W68 is the only tryptophan in this binding site on peptide-methionine (R)-S-oxide reductase, an enzyme that repairs oxidized methionine. It lies in a loop, and the site also includes the loop segments T29 to S34 and S94 to T98 and the strand residues H113, F115, R125 and C127. The binder is a nanobody, numbered sequentially along its chain. All structures and changes in binding described here are computed, and none has been checked by measurement.

Target sequence: MSLTRYDESADWQKKLTPEQYVVTREKGTEVPFSGIYLNHNEVGMYHCVCCDAPLFSSESKFDAGTGWPSFSEAHGTWERDESNAGVVRRPDNSLGSTGTEVICRQCDAHLGHVFDDGPDPSGQRFCINSTALKFKPREN

Starting nanobody: EVQLVESGGGVVQPGGSLRLSCVASRIILISLFMAWYRQTPGNQRDWLATISFDGTTHYADSVKGRFTVSRDNAKNTVYLQMNSLRPEDTALYYCRDLMAGYWGQGTLVTVSS

Backbone model:
Amino acid sequence: MSLTRYDESADWQKKLTPEQYVVTREKGTEVPFSGIYLNHNEVGMYHCVCCDAPLFSSESKFDAGTGWPSFSEAHGTWERDESNAGVVRRPDNSLGSTGTEVICRQCDAHLGHVFDDGPDPSGQRFCINSTALKFKPREN
Amino acid sequence: EVQLVESGGGVVQPGGSLRLSCVASRIILISLFMAWYRQTPGNQRDWLATISFDGTTHYADSVKGRFTVSRDNAKNTVYLQMNSLRPEDTALYYCRDLMAGYWGQGTLVTVSS
């Protein structure tokens, strides 16, 4: 267990609402169709609600017809190379053998899951909890 | 490969009841959220009901009080109990794994005298 990945639950409980804490620190999933960013189309960047790291650009957001915001790639992805992206993937047995959890690279916040049924060219669908995000609009 | 299979559709008189089933045919752990939709020709698929893994349910106003969604996690099955059926409930009914995005192929319900 690494201290950089060790849960500092007391500090996060002070910084986060109960709903944010359950989603980001306890791997909760917000009720489908309830998230404030589901139908949000403003131009800008979605940041980690915990640590403020940039995670997803509005330019990658698309309507997947599900109950959660969907993105075709993570911020910092270069030609499908996620090695410097704001997110990291890891296996998630709660979705069976095909599940892939997406977490914030900086603070390990649970964000959601990624699937291979997304739009071209990435083929990826990042299915992300609004509760894990904080939107910052682009300045005109 | 189809991973969700709906069944239980058929022809029923107005006021009647049907129970639809949706079975996962492979190792899909029932996702956190499963949903039922229906579609009439020329229209979008309309959301009807959602059930979470813990059994919490939500319903569209058009079916609240008449339809009940339930699940049996041991059988990887979700059910839609449809009561007090009306001719306007005639449609192709689909189940969906909301998070993974998978659809079944649908089961037809016809409500007619």

At the start, the binder's F33, L98 and M99 all rest against the target's W68. Binder H58 meets target V31, and binder R96 forms a hydrogen bond with the backbone of target G65.

## Variant 1: F33->L

The F33->L variant shows reduced predicted binding. In CDR1, the phenylalanine lies against the target's T29, P32 and W68, whereas with leucine no reliable binding geometry emerges. Leucine is still hydrophobic, so the loss suggests that the ring's size and flat shape matter beside proline and tryptophan.

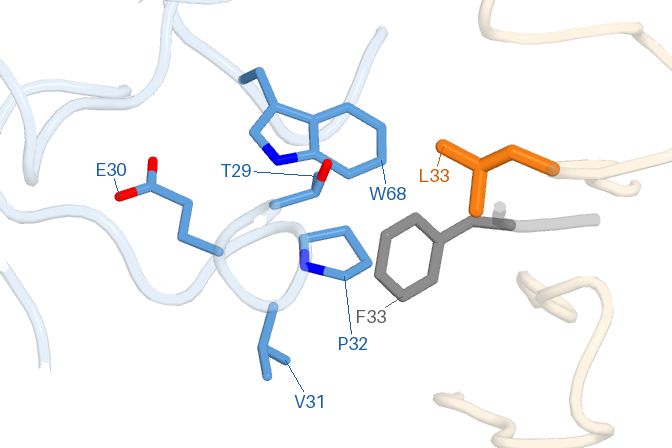
Binder F33->L beside target T29, P32 and W68, with the old side chain in gray, the new one in orange and target residues in blue. Each close-up shows one of several predicted models, with close polar atoms joined by dashes; the description keeps to bonds found in a majority of the models.

## Variant 2: S31->L, L32->R, T50->V

Together, S31->L, L32->R and T50->V give a predicted improvement on the starting design. In CDR1, L31 grazes the target's S94 and L95, where serine had no lasting contact, and R32 gives up leucine's packing on target T29 for light contact with L95 and T98. In CDR2, V50 settles against target P32, which threonine only brushed; replacing a hydroxyl with a methyl plausibly suits that nonpolar ring.

The binder also shifts position. Its Y37 gains a hydrogen bond to the target's G65 backbone, its W47 meets target F33 and its L98 meets target T66, while its A100 loses a backbone hydrogen bond to target R125. No single mutation can be credited, and all three are carried forward.

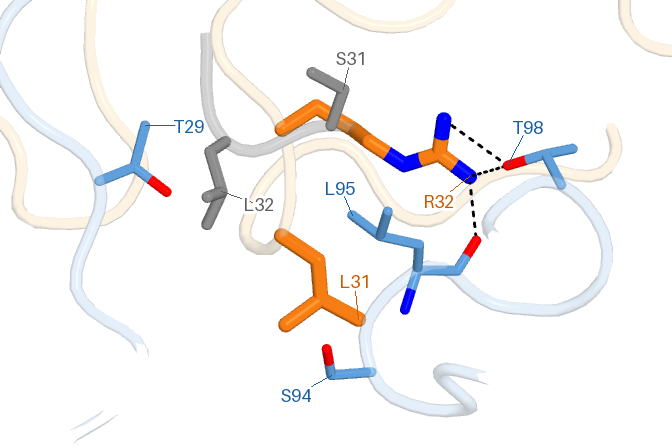
Binder L32->R and S31->L with target T29, S94, L95 and T98.

## Variant 3: R32->L, F33->I, S52->Y

The variant with R32->L, F33->I and S52->Y should bind far less tightly than the best design so far, and cannot be placed reliably. Isoleucine removes the ring that meets target W68, and tyrosine adds bulk where serine just reached target P32. Either could be costly, while leucine at binder position 32 was compatible with the starting interface.

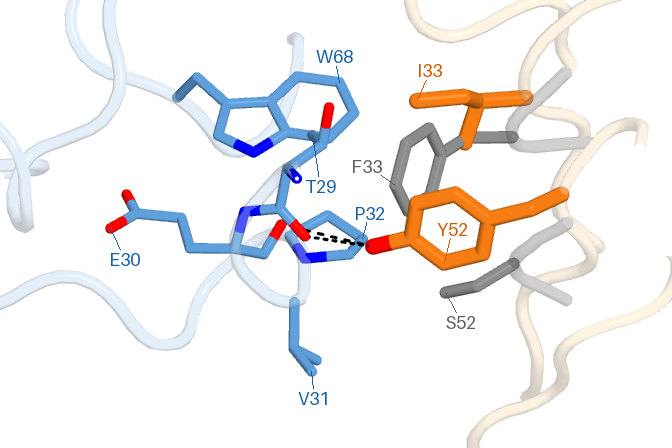
Binder F33->I and S52->Y near target T29, P32 and W68.

## Variant 4: L31->A, R96->S, Y102->H

Consider L31->A, R96->S and Y102->H, which together worsen predicted binding. The binder loses L31's light touch on target S94 and L95, R96's hydrogen bond to the target's G65 backbone, and Y102's packing on target T98. The smaller replacements make no stable contacts, probably for lack of reach, though their separate costs are unknown.

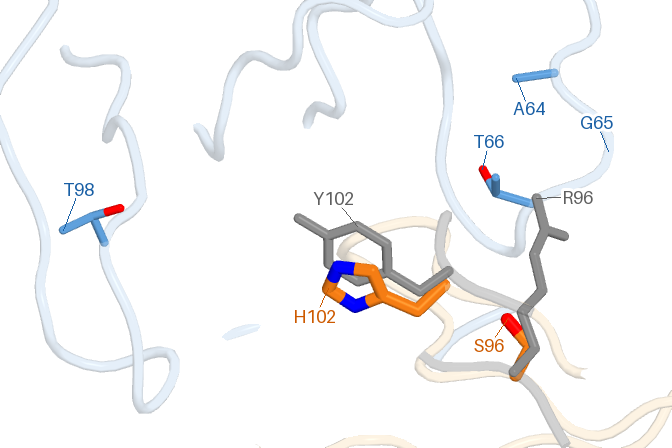
Binder R96->S and Y102->H with target A64, G65, T66 and T98.

## Variant 5: H58->F

Against the best design so far, H58->F is predicted to make a much poorer binder. The CDR2 histidine rests on target V31, but phenylalanine yields no dependable model of the complex. A nonpolar ring might seem a good partner for valine, so this contact does not explain the result; the position may favor some polarity.

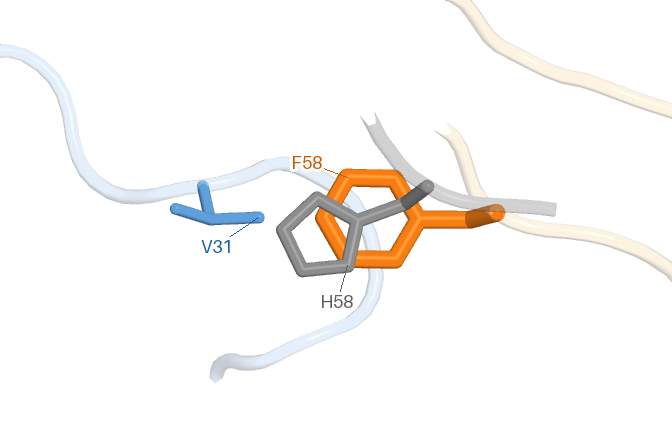
Binder H58->F beside target V31.

## Variant 6: F33->G, A100->G, Y102->W

After F33->G, A100->G and Y102->W, predicted binding is far worse than that of the best design so far, with no settled geometry. Glycine strips away the side chain that met target T29, P32 and W68, a likely cause given variant 1. The extra flexibility in CDR3 and the larger ring replacing tyrosine near target T98 may also contribute.

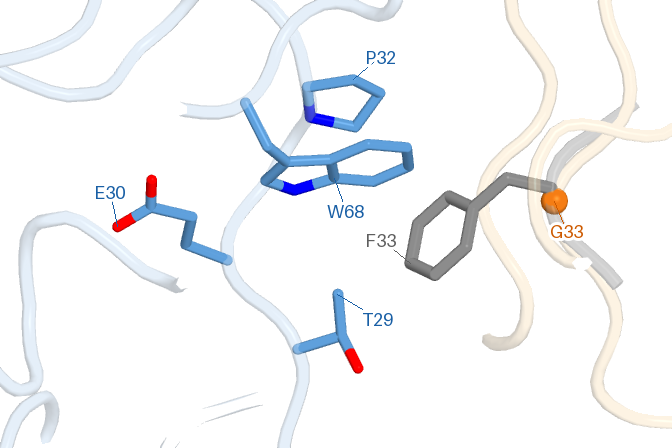
Binder F33->G, with the variant laid onto the earlier design's pose, near target T29, P32 and W68.

## Variant 7: R32->G, F33->I, L98->D

The R32->G, F33->I and L98->D variant shows sharply reduced predicted binding and no trustworthy placement. The binder's L98, in CDR3, had fitted against target P32, T66 and W68, a largely nonpolar surface that would poorly compensate an aspartate for losing water. The binder also loses its F33 ring and R32's light contacts, so the causes cannot be separated.

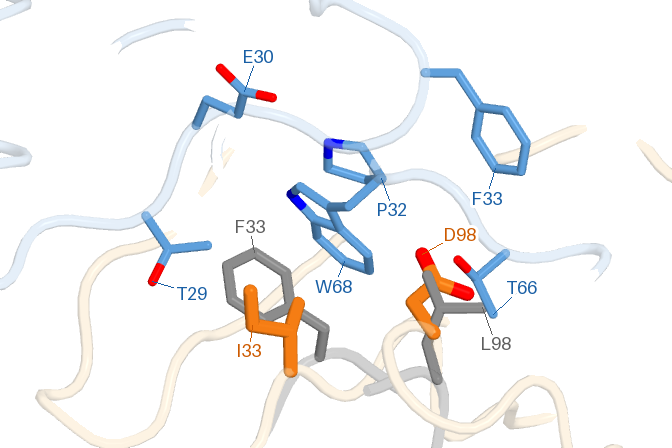
Binder L98->D and F33->I near target P32, T66 and W68.

## Variant 8: R32->I, F33->Y, L98->G

Combining R32->I, F33->Y and L98->G brings a large predicted regression, and the binder's position is again uncertain. Tyrosine keeps an aromatic ring but adds a hydroxyl, while glycine removes the leucine that covered target P32, T66 and W68. That missing side chain could be enough, so tyrosine and isoleucine cannot be judged individually.

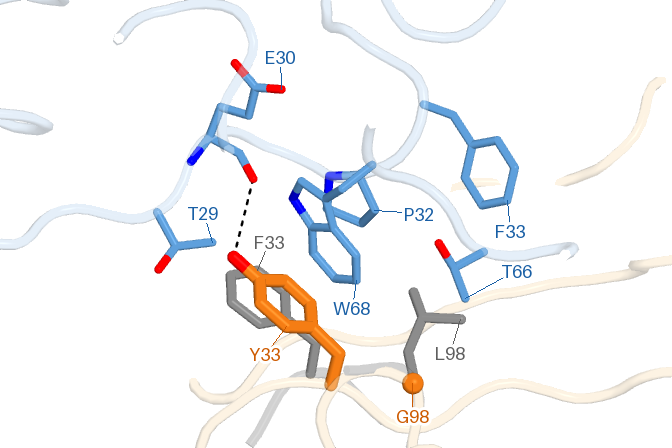
Binder F33->Y and L98->G near target T29, P32, T66 and W68.

## Variant 9: F53->S

The F53->S variant should bind about as well as the best design so far. Neither side chain at this CDR2 position stays in contact with the target, so the ring appears dispensable. The mutation is not retained.

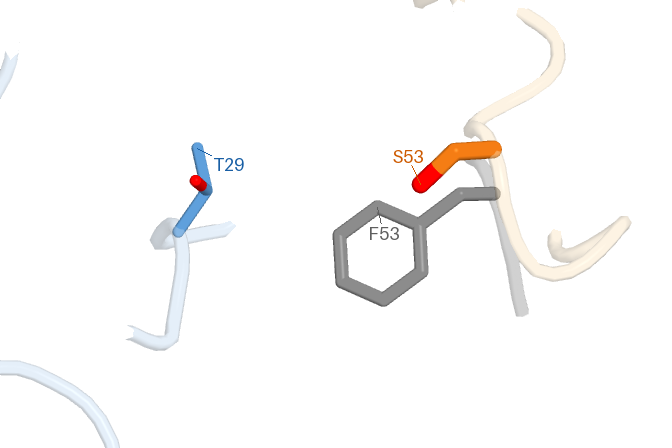
Binder F53->S with target T29.

## Variant 10: V50->P, L98->K, Y102->H

Consider V50->P, L98->K and Y102->H, a set that greatly weakens predicted binding and leaves the complex unresolved. All three replace side chains that packed on the target: V50 on P32, L98 on P32, T66 and W68, and Y102 on T98. Lysine would bring charge to a nonpolar patch and proline could distort the binder's backbone, but neither is tested alone.

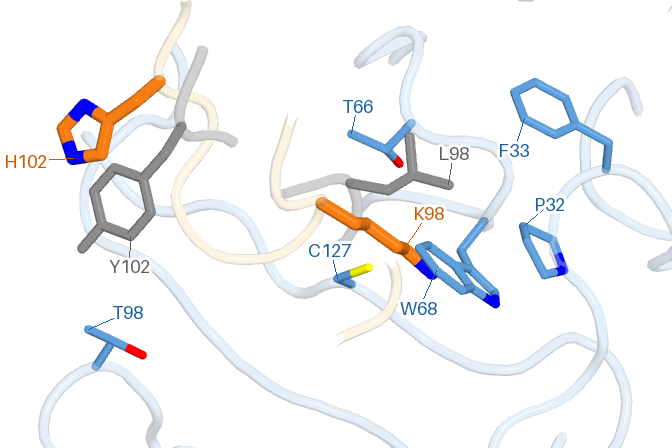
Binder L98->K and Y102->H, with the variant laid onto the earlier design's pose, near target P32, T66, W68 and T98.

## Variant 11: F53->P

Against the best design so far, F53->P is predicted to make a better binder. Like phenylalanine, proline has no persistent contact with the target, so contacts do not explain the gain. Since serine changed little, proline's restriction of the CDR2 backbone is one possible reason. The mutation is carried forward.

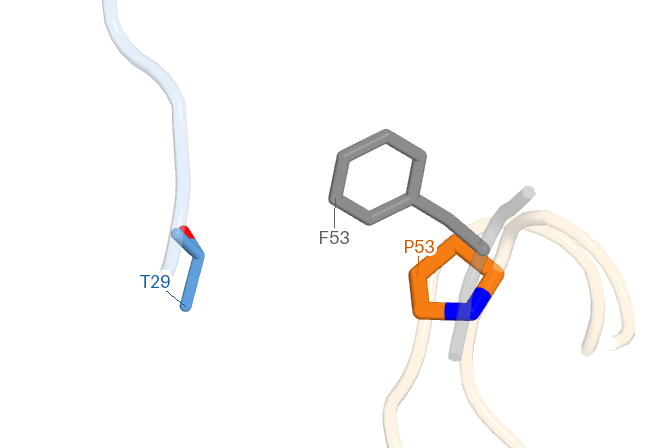
Binder F53->P with target T29.

## Variant 12: A100->F

With A100->F, predicted binding is better than that of the best design so far. The CDR3 alanine only skimmed the target's F115, D117 and R125, whereas phenylalanine packs against L95, S97 and F115. Its ring appears to fill space between the target's loop and strand that a methyl group cannot. Binder H58 also gains contact with target F33, and the mutation is kept.

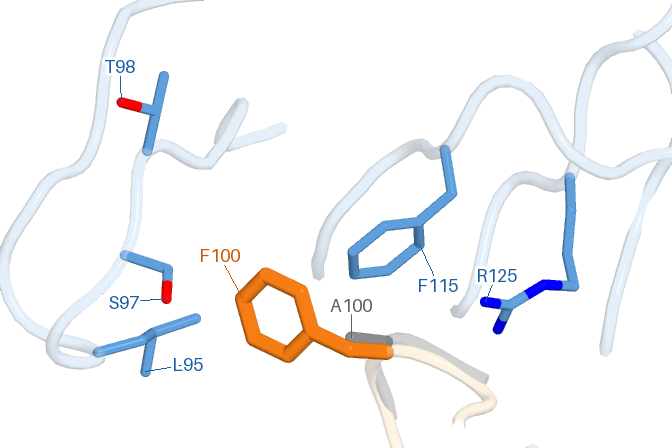
Binder A100->F among target L95, S97, F115 and R125.

## Variant 13: L98->Y

The L98->Y variant shows greatly reduced predicted binding. Leucine now nestles among the target's P32, F33, T66 and W68, and with tyrosine no convincing arrangement is found. This single mutation suggests a snug pocket unsuited to a long ring with a polar tip. A need for a compact hydrophobic side chain would also fit the variants carrying aspartate, glycine and lysine here.

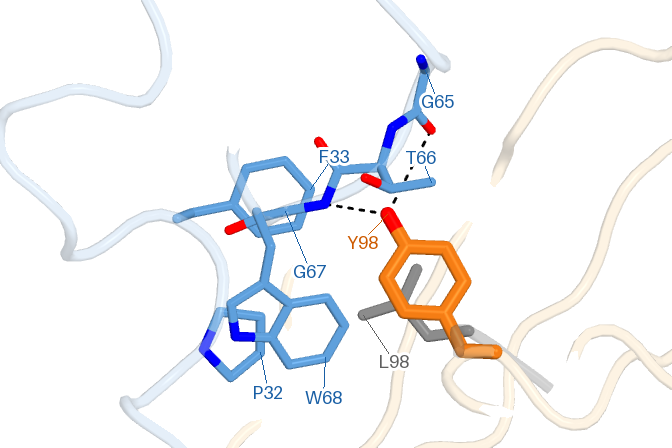
Binder L98->Y among target P32, F33, T66 and W68.

## Variant 14: H58->K, M99->L, G101->S

Together, H58->K, M99->L and G101->S give a predicted improvement on the best design so far. K58 preserves histidine's contacts with target V31 and F33, probably through its hydrocarbon stem. L99 keeps methionine's packing on target W68, H113 and F115 and its backbone hydrogen bond to R125, and adds C127, suggesting that a branched side chain fits this recess well.

S101 lightly touches target D117 and R125, where glycine had no regular contact, while binder L98 loses contact with target F33. The gain belongs to the set, and all three mutations are carried forward.

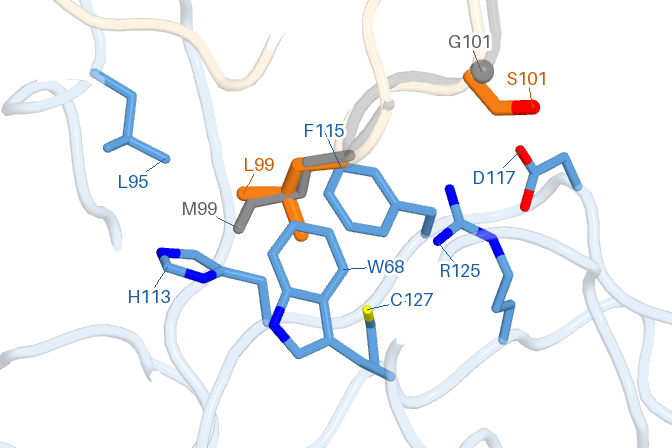
Binder M99->L and G101->S with target W68, H113, F115, D117, R125 and C127.

## Variant 15: I28->L, L31->F, K58->F

The variant with I28->L, L31->F and K58->F should bind less tightly than the best design so far. L28 loses isoleucine's faint contact with target G96, while F31 reaches both G96 and L95, where leucine packed on L95 alone. F58 keeps target V31 but loses target F33.

Elsewhere, binder V50, R96 and L99 gain packing on target F33, T66 and L95, respectively, so added contacts do not ensure a better prediction. Variant 5 makes phenylalanine at binder position 58 a suspect, although it is not isolated here.

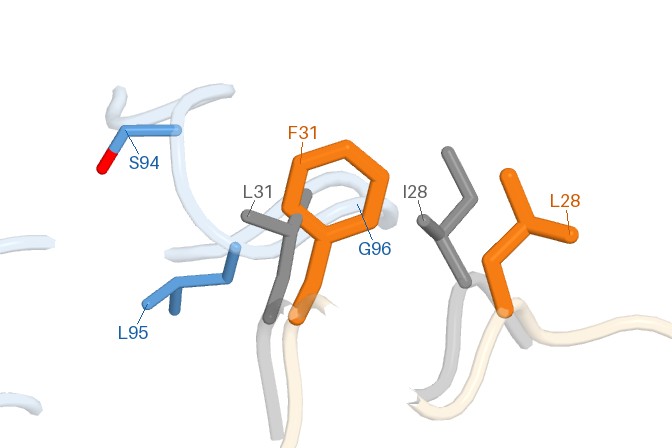
Binder L31->F and I28->L beside target S94, L95 and G96.

## What the target asks of a binder

The best design overall is variant 14, which carries S31->L, L32->R, T50->V, F53->P, H58->K, M99->L, A100->F and G101->S. It is predicted to bind far better than the start, with a confidently modelled interface.

Final nanobody: EVQLVESGGGVVQPGGSLRLSCVASRIILILRFMAWYRQTPGNQRDWLAVISPDGTTKYADSVKGRFTVSRDNAKNTVYLQMNSLRPEDTALYYCRDLLFSYWGQGTLVTVSS

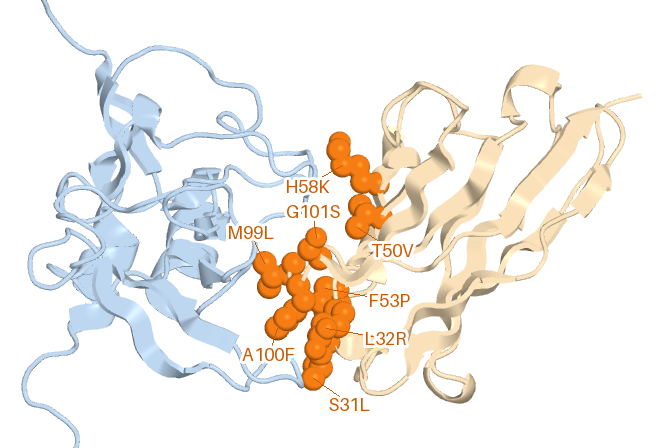
The whole final complex, with the target in pale blue, the binder in pale orange and side chains that differ from the start as orange spheres.

The predictions favor closely fitted hydrophobic side chains around the target's P32 and W68: phenylalanine at binder position 33 and leucine at 98, accompanied by V50 and L99. They also favor a ring at binder position 100, spanning target L95 and F115, and proline at 53, outside the contact surface.

Other features of the preferred design have less individual support. Binder L31 rests on target L95, binder W47 on target F33, and binder K58 on target V31 and F33. The binder's Y37 and R96 form hydrogen bonds with the target's G65 backbone, its R32 with the target's L95 backbone and S97, and its L99 backbone with target R125.

The predictions argue against removing the ring at binder position 33 and against tyrosine at 98 or phenylalanine at 58. Charge or glycine at position 98 also looks unfavorable, though both appear only alongside other mutations.